User: The target is an immunity protein 40 domain-containing protein from Bacteroidaceae: MDSVFNLNGLGINNVAYSKCEALRMIGCFEEQGIPVLGGDVFLLKDNIPSLTYDNWYCDKNPQESDQEYVIRSCKKAYEYVSTYNSADSNKVLFSLVH

The starting design is a 92-residue minibinder: MSFLLEDDEIDELIEEVLEEIKKNPGKSDLLKKLDDKELERLKGIIRNAIRRAQSAALQGGEGDVKKAVKEQKENIIVMIADLIERLVERKQ

Computed backbone of the complex, before any changes:
């Protein structure tokens, strides 16, 4: 399975990543000081991404510093992606909102 | 960041999307088939779409980010209406 898929066929100007690539990207965002605001889960059907109901988001708390938000949001994203359970695990993709 | 949508503004926009979908009787009937957990997940998808539109507006150097995001409401409505139809069909 490819590691990155475009979502243009769904009208979404973003890409979706395989699990391994999503985890790598979250790590890169954290190192760069970029928070992950949320993400959506897709399934490949005939090599075409299809949006599911599954998603997560992480809003900044009022008293949280920017750096604290980066750490917490990337940790939540990493935990969500790493523990995501699906019968078709090799067909699961994740988009990241950053 | 006061020039970005606040959480209550995002919540309001989410409800506006759902209210527009409800104006179509066929789509309104599909929404009623969702349980509370599914509805909350659907709202999460709308929230992420709004946040994605906001990020794109910022990257594009938009002078009025909130306005640019609100202009994407119709695209979000179309996407969500299509998603509801597919996911309700999966329940058969």
């Amino acid at each position: 399975m490819d590691s990155v898929f475009n979502l243009n066929g769904l009208g979404i100007n973003n890409v979706a990543y395989s699990k391994c690539e999503a985890l790598r990207m979250i790590g890169c965002f954290e190192e760069q000081g970029i928070p992950v605001l949320g993400g959506d889960v897709f399934l490949l059907k005939d090599n075409i991404p299809s949006l599911t109901y599954d998603n997560w988001y992480c809003d900044k708390n009022p008293q949280e510093s920017d750096q604290e938000y980066v750490i917490r949001s990337c940790k939540k994203a990493y935990e969500y992606v790493s523990t995501y359970n699906s019968a078709d695990s090799n067909k699961v993709l994740f988009s990241l909102v950053h | 960041m006061s020039f970005l949508l606040e959480d209550d503004e995002i919540d309001e926009l989410i409800e506006e999307v759902l209210e527009e979908i409800k104006k179509n009787p066929g789509k309104s009937d599909l929404l009623k088939k969702l349980d509370d957990k599914e509805l909350e997940r659907l709202k999460g998808i709308i929230r992420n779409a709004i946040r994605r539109a906001q990020s794109a507006a910022l990257q594009g150097g938009e002078g009025d980010v909130k306005k640019a995001v609100k202009e994407q409401k119709e695209n979000i409505i179309v996407m969500i209406a299509d998603l509801i139809e597919r996911l309700v069909e999966r329940k058969q």

Where do they meet?

Expert: Binder helices 3 and 4 lie across target strands and loops that mix hydrophobic residues (I12, L51, Y53) with acidic ones (D40, D54, D59). Nothing here is measured: every structure and effect on binding is a prediction. Each mutant is compared with the baseline, the best design so far.

User: What does L87F do to the binder?

Expert: It is predicted to be harmless, with no clear benefit, so L87 stays. Either side chain rests against target Y53 from helix 4.

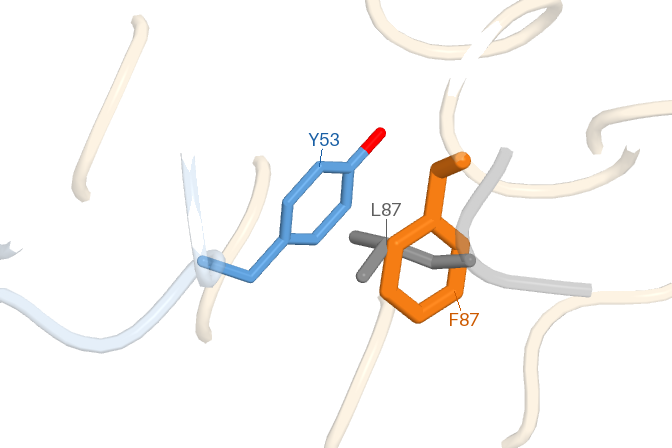
L87F beside target Y53, with the old side chain gray, the new one orange and target residues blue. These views use one predicted model apiece and draw its polar contacts as dashes; the text counts only contacts that most of the models share.

User: What about R52Q?

Expert: Computed binding goes up, and this becomes the baseline. In helix 3, arginine touches target I12 and N14 and forms a salt bridge with D40. Glutamine gives up the bridge but hydrogen bonds to target N14 and the N13 backbone. A neutral amide seems to suit this polar loop better.

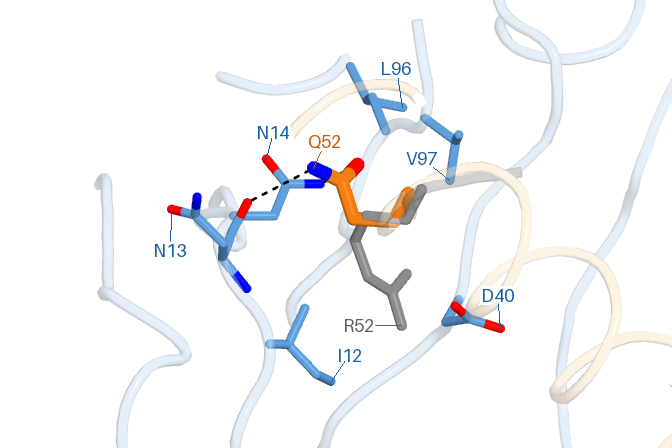
R52Q with target I12, N13, N14 and D40.

User: And R86K?

Expert: It is expected to reduce affinity, so R86 stays. Both helix 4 side chains only graze target S50, and the contacts do not explain the loss.

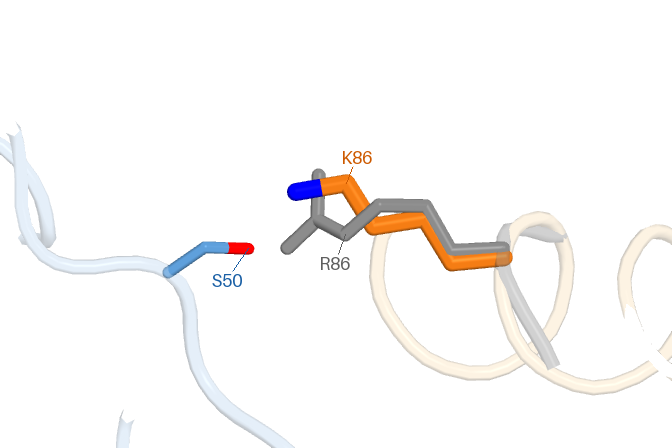
R86K near target S50.

User: How do G44A, M79A and R90H fare together?

Expert: They are predicted to be very harmful, and the mutant has no reliable bound arrangement. In the baseline, binder G44 skims target N55 and Y57, binder M79 touches target I12 and L51, and binder R90 lies near target K45. Crowding at 44 or lost hydrophobic contact at 79 could matter, but neither is isolated.

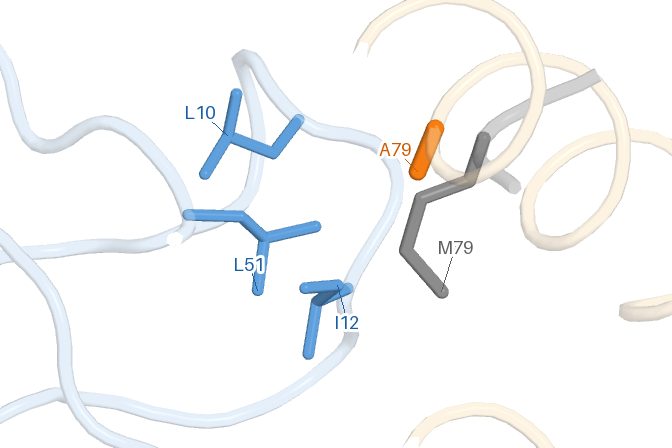
M79A with target L10, I12 and L51.

User: What happens with I45M?

Expert: Computed binding drops sharply, so I45 stays. Isoleucine in helix 3 sits against target Y53 and N55, while methionine also reaches L51 and T52. Wider contact need not mean better fit, and the shorter, branched side chain may match this space better.

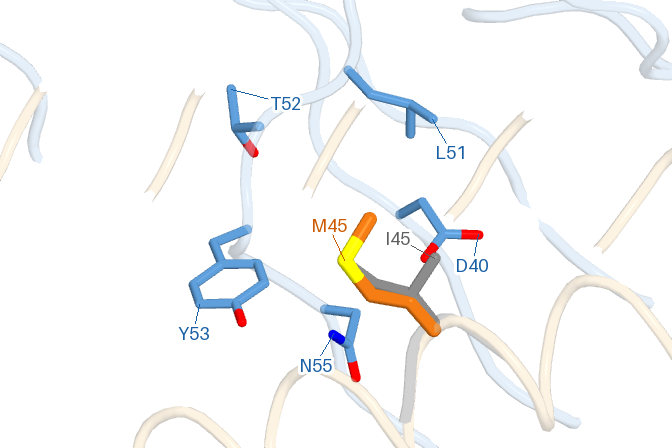
I45M with target L51, T52, Y53 and N55.

User: And L83M?

Expert: This mutation is predicted to be harmful and is dropped. Leucine in helix 4 touches target L51. Methionine adds target Y53, but binder M79 loses its contact with target L51, suggesting that the longer chain disturbs its neighbor.

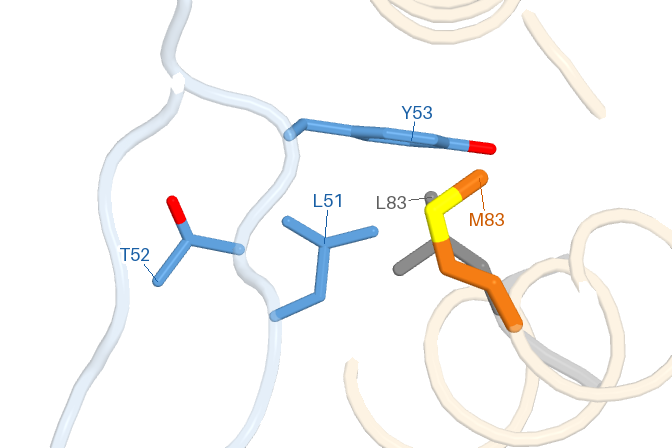
L83M with target L51, T52 and Y53.

User: What about R41F, M79F and L83Y?

Expert: The set is expected to reduce affinity greatly, and the binder can no longer be placed with confidence. It removes the helix 3 arginine that pairs with target D54 and puts bulky rings where helix 4 meets target I12 and L51. Lost charge or crowding could be responsible.

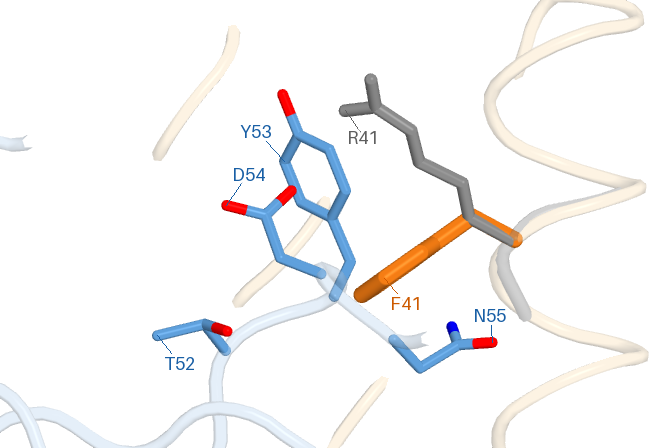
R41F laid onto the earlier design's pose, with target Y53, D54 and N55.

User: How about R51F, A56S and R86S?

Expert: Computed binding goes down, and none is kept. Binder F51 retains arginine's contact with target L37 but loses the salt bridge to D59. Binder S56 hydrogen bonds to target N13, which alanine simply touches, and binder S86 loses a glancing contact with target S50. The missing bridge is a plausible but unisolated cause.

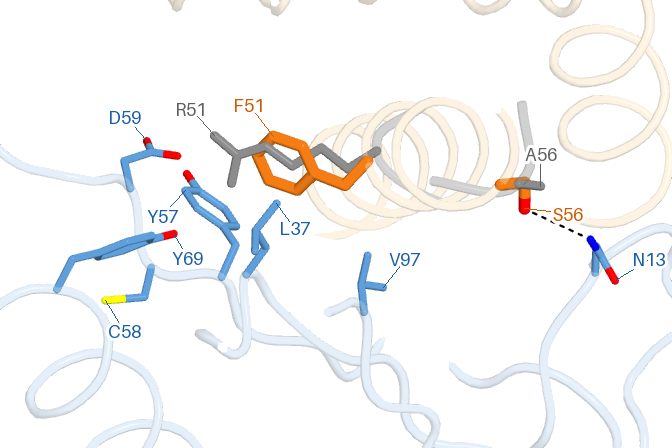
R51F and A56S with target N13, L37 and D59.

User: What does Q52M do?

Expert: It is predicted to be very harmful, so Q52 stays. Methionine lies against target I12, N14 and V97 but loses glutamine's hydrogen bonds to N13 and N14. This supports the idea that the loop prefers an amide partner.

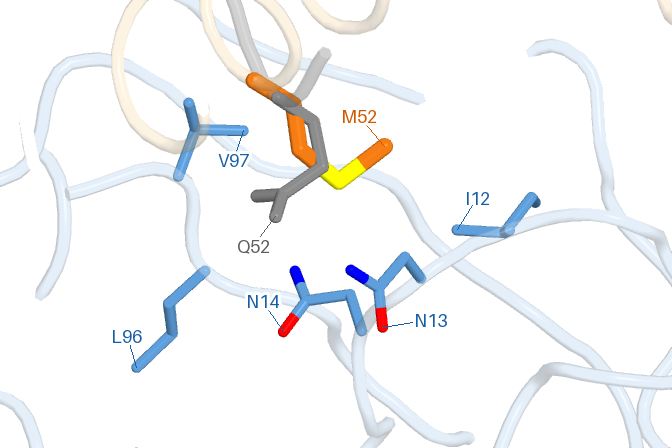
Q52M with target I12, N13, N14 and V97.

User: And M79L?

Expert: It is expected to enhance affinity and joins R52Q in the baseline. Leucine touches target I12 and L51, as methionine does. Along helix 4, binder L83 now also reaches target T52 and Y53, and binder R86 hydrogen bonds to target S50. The more compact side chain may help the helix settle.

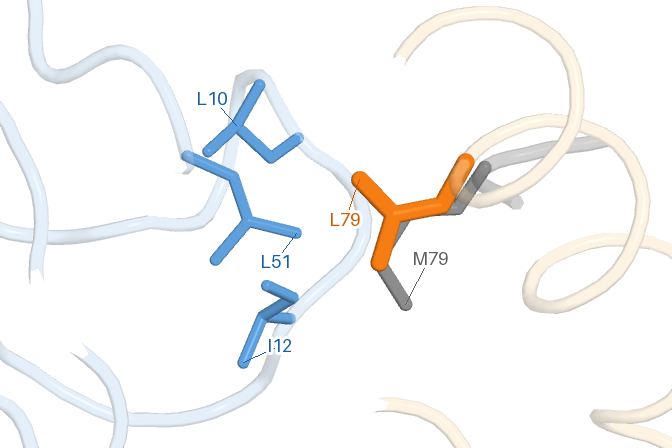
M79L with target L10, I12 and L51.

User: What does I45M do on this baseline?

Expert: Computed binding again falls steeply. Methionine adds target L51 to isoleucine's Y53 and N55 contacts, but binder A56, L83 and R86 lose their respective contacts with target N13, T52 and S50. Position 45 appears sensitive to shape in both backgrounds.

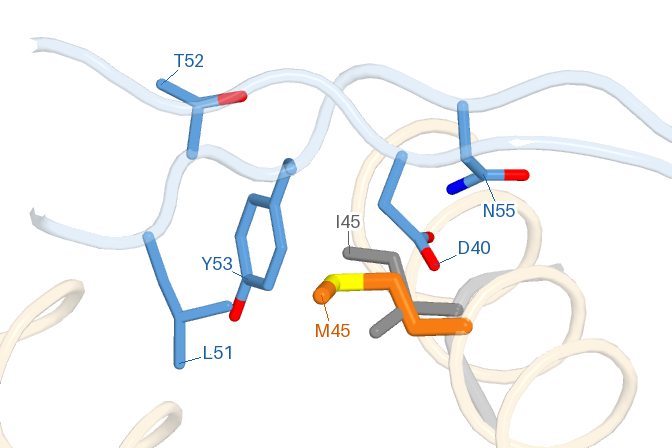
I45M among target L51, Y53 and N55.

User: What about L42V, N48L and Q52L?

Expert: Together these helix 3 mutations are predicted to be very harmful. Leucine at 48 still touches the target but loses asparagine's hydrogen bonds to target D40 and the backbones of G39 and W56. Leucine at 52 loses those to target N13 and N14, while position 42 has no stable contact either way. Covering polar groups without pairing them is probably costly, though each mutation's share is unknown.

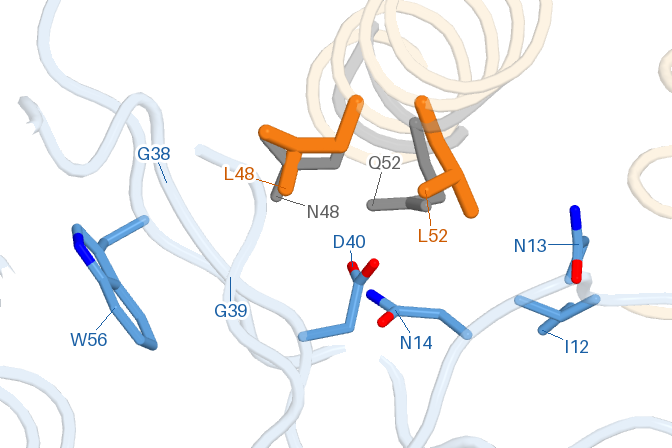
N48L and Q52L with target N13, N14, G39, D40 and W56.

User: How does A49Q fare?

Expert: Computed binding is about level, so the baseline stands. Alanine in helix 3 makes no lasting contact, whereas glutamine touches target I12 and hydrogen bonds to D40. Binder Q72 and N75 gain hydrogen bonds to the target backbone around L10 and G11, but binder L79 leaves target L51. Gains and losses may cancel.

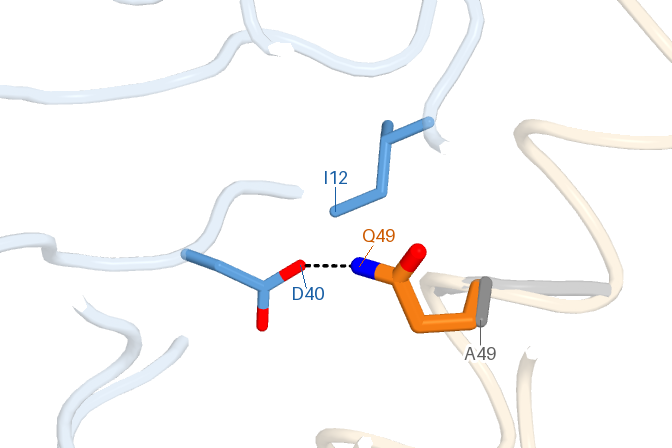
A49Q with target I12 and D40.

User: And R41K, A49Q and Q59R together?

Expert: The combination is predicted to be helpful, and all three helix 3 mutations enter the baseline. Binder K41 preserves arginine's contacts with target Y53, D54 and N55, including the salt bridge, and binder Q49 behaves as before. Position 59 trades a faint touch on target H98 for a hydrogen bond to the target N13 backbone. Since A49Q alone changes little, the gain probably needs at least one of the others.

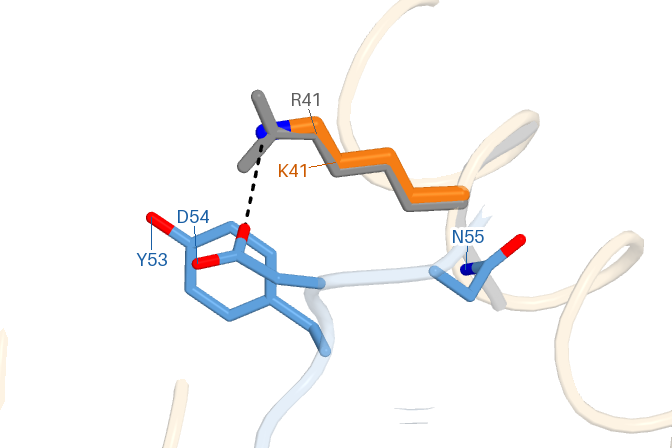
R41K with target Y53, D54 and N55.

User: What about N75S, I84L and L87M?

Expert: These helix 4 mutations are expected to reduce affinity substantially. Serine at 75 loses asparagine's hydrogen bonds to the backbones of target L10 and G11, perhaps because it is too short. Binder M87 keeps contact with target Y53 and adds a backbone hydrogen bond, while position 84 stays off the interface. Suspicion falls on N75S, although it is not isolated.

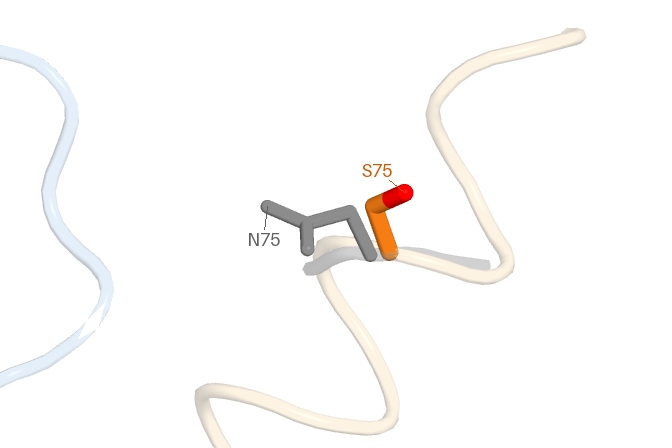
N75S, with the old binder laid onto the new pose and no target residue close enough to draw.

User: How do L4M, D7A and I45M fare?

Expert: Computed binding goes down a long way. Binder positions 4 and 7, previously unengaged, just brush target L37 and D59. Methionine at 45 trades target N55 for L51, and binder Q49 loses target I12 and D40. I45M is the likeliest cause, given its effect alone.

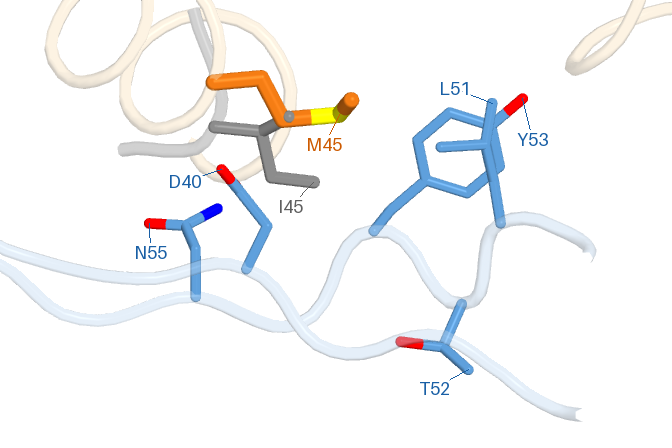
I45M with target D40, L51, Y53 and N55.

User: What about E40K, Q49L and L87F?

Expert: They are predicted to be harmless overall but offer no clear gain, so none is kept. Binder L49 retains target I12 while losing the hydrogen bond to D40. Binder F87 meets target Y53 as leucine does, and binder position 40 stays unengaged. This fits the earlier signs that 49 and 87 tolerate some variation.

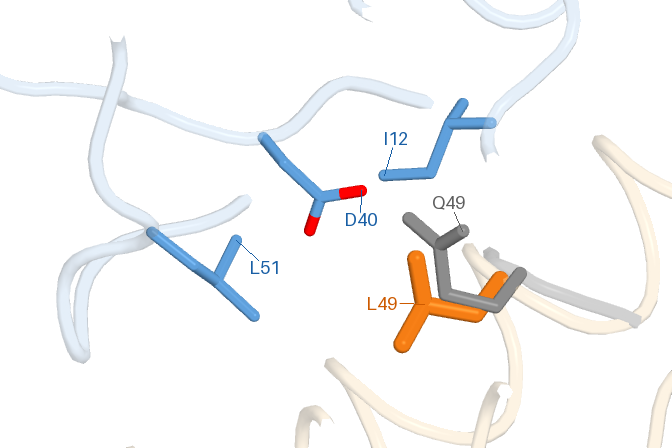
Q49L with target I12, D40 and L51.

User: And F3G, N75S and L83I?

Expert: This mutant is expected to reduce affinity sharply and is dropped. Binder S75 again loses the bonds to target L10 and G11. Isoleucine at 83 keeps target L51 but gives up T52 and Y53, and binder loop position 3 has no stable contact either way. Both helix 4 mutations could contribute.

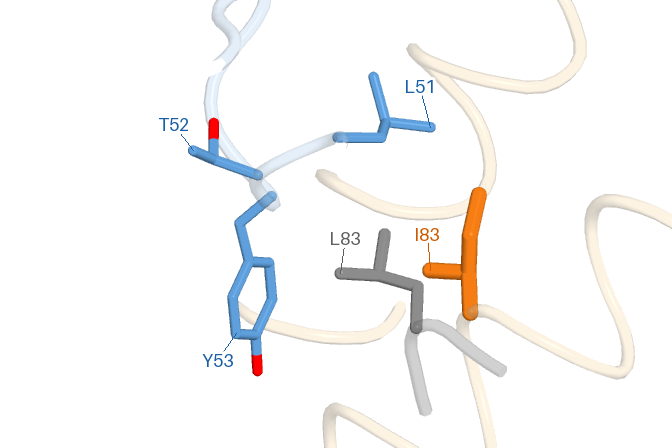
L83I with target L51, T52 and Y53.

User: Which design is best overall?

Expert: The one carrying R41K, A49Q, R52Q, Q59R and M79L. Its computed binding is far better than the starting design's, and its interface is predicted with confidence.

Its sequence is: MSFLLEDDEIDELIEEVLEEIKKNPGKSDLLKKLDDKELEKLKGIIRNQIRQAQSAALRGGEGDVKKAVKEQKENIIVLIADLIERLVERKQ

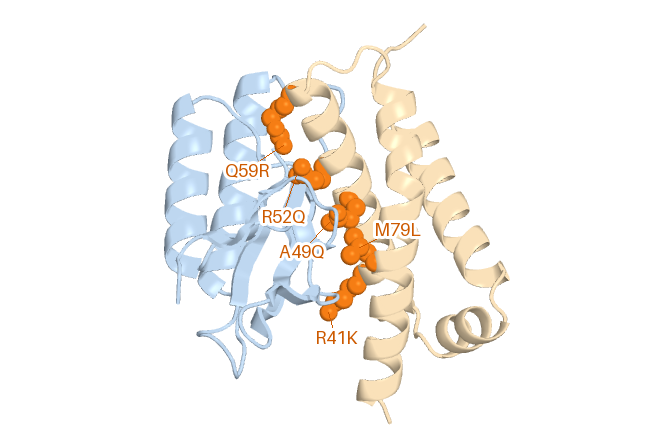
The final complex, with the target pale blue, the binder pale orange and side chains that differ from the start as orange spheres.

User: What does this target want from a binder?

Expert: On helix 3, the predictions favor amides at 48 and 52, with asparagine bonding to target G39, D40 and W56, and glutamine to target N13 and N14. They also favor isoleucine at 45, against target Y53 and N55. Positive side chains complement the acidic surface, with binder K41 meeting target D54, and binder R47 and R51 meeting target D59, though no mutant isolates those charges.

On helix 4, they favor leucine at 79, against target L10 and I12, and at 83, against target L51, T52 and Y53. Asparagine at 75 is probably worth keeping for its bonds to the target backbone. Binder positions 49 and 87 look more forgiving.

The predictions argue against methionine at 45, 52 or 83, even where it touches more of the target, and against lysine at 86. With less certainty, because those mutations come in groups, they also disfavor leucine at 48 or 52, serine at 75, and aromatic rings at 41, 51, 79 or 83.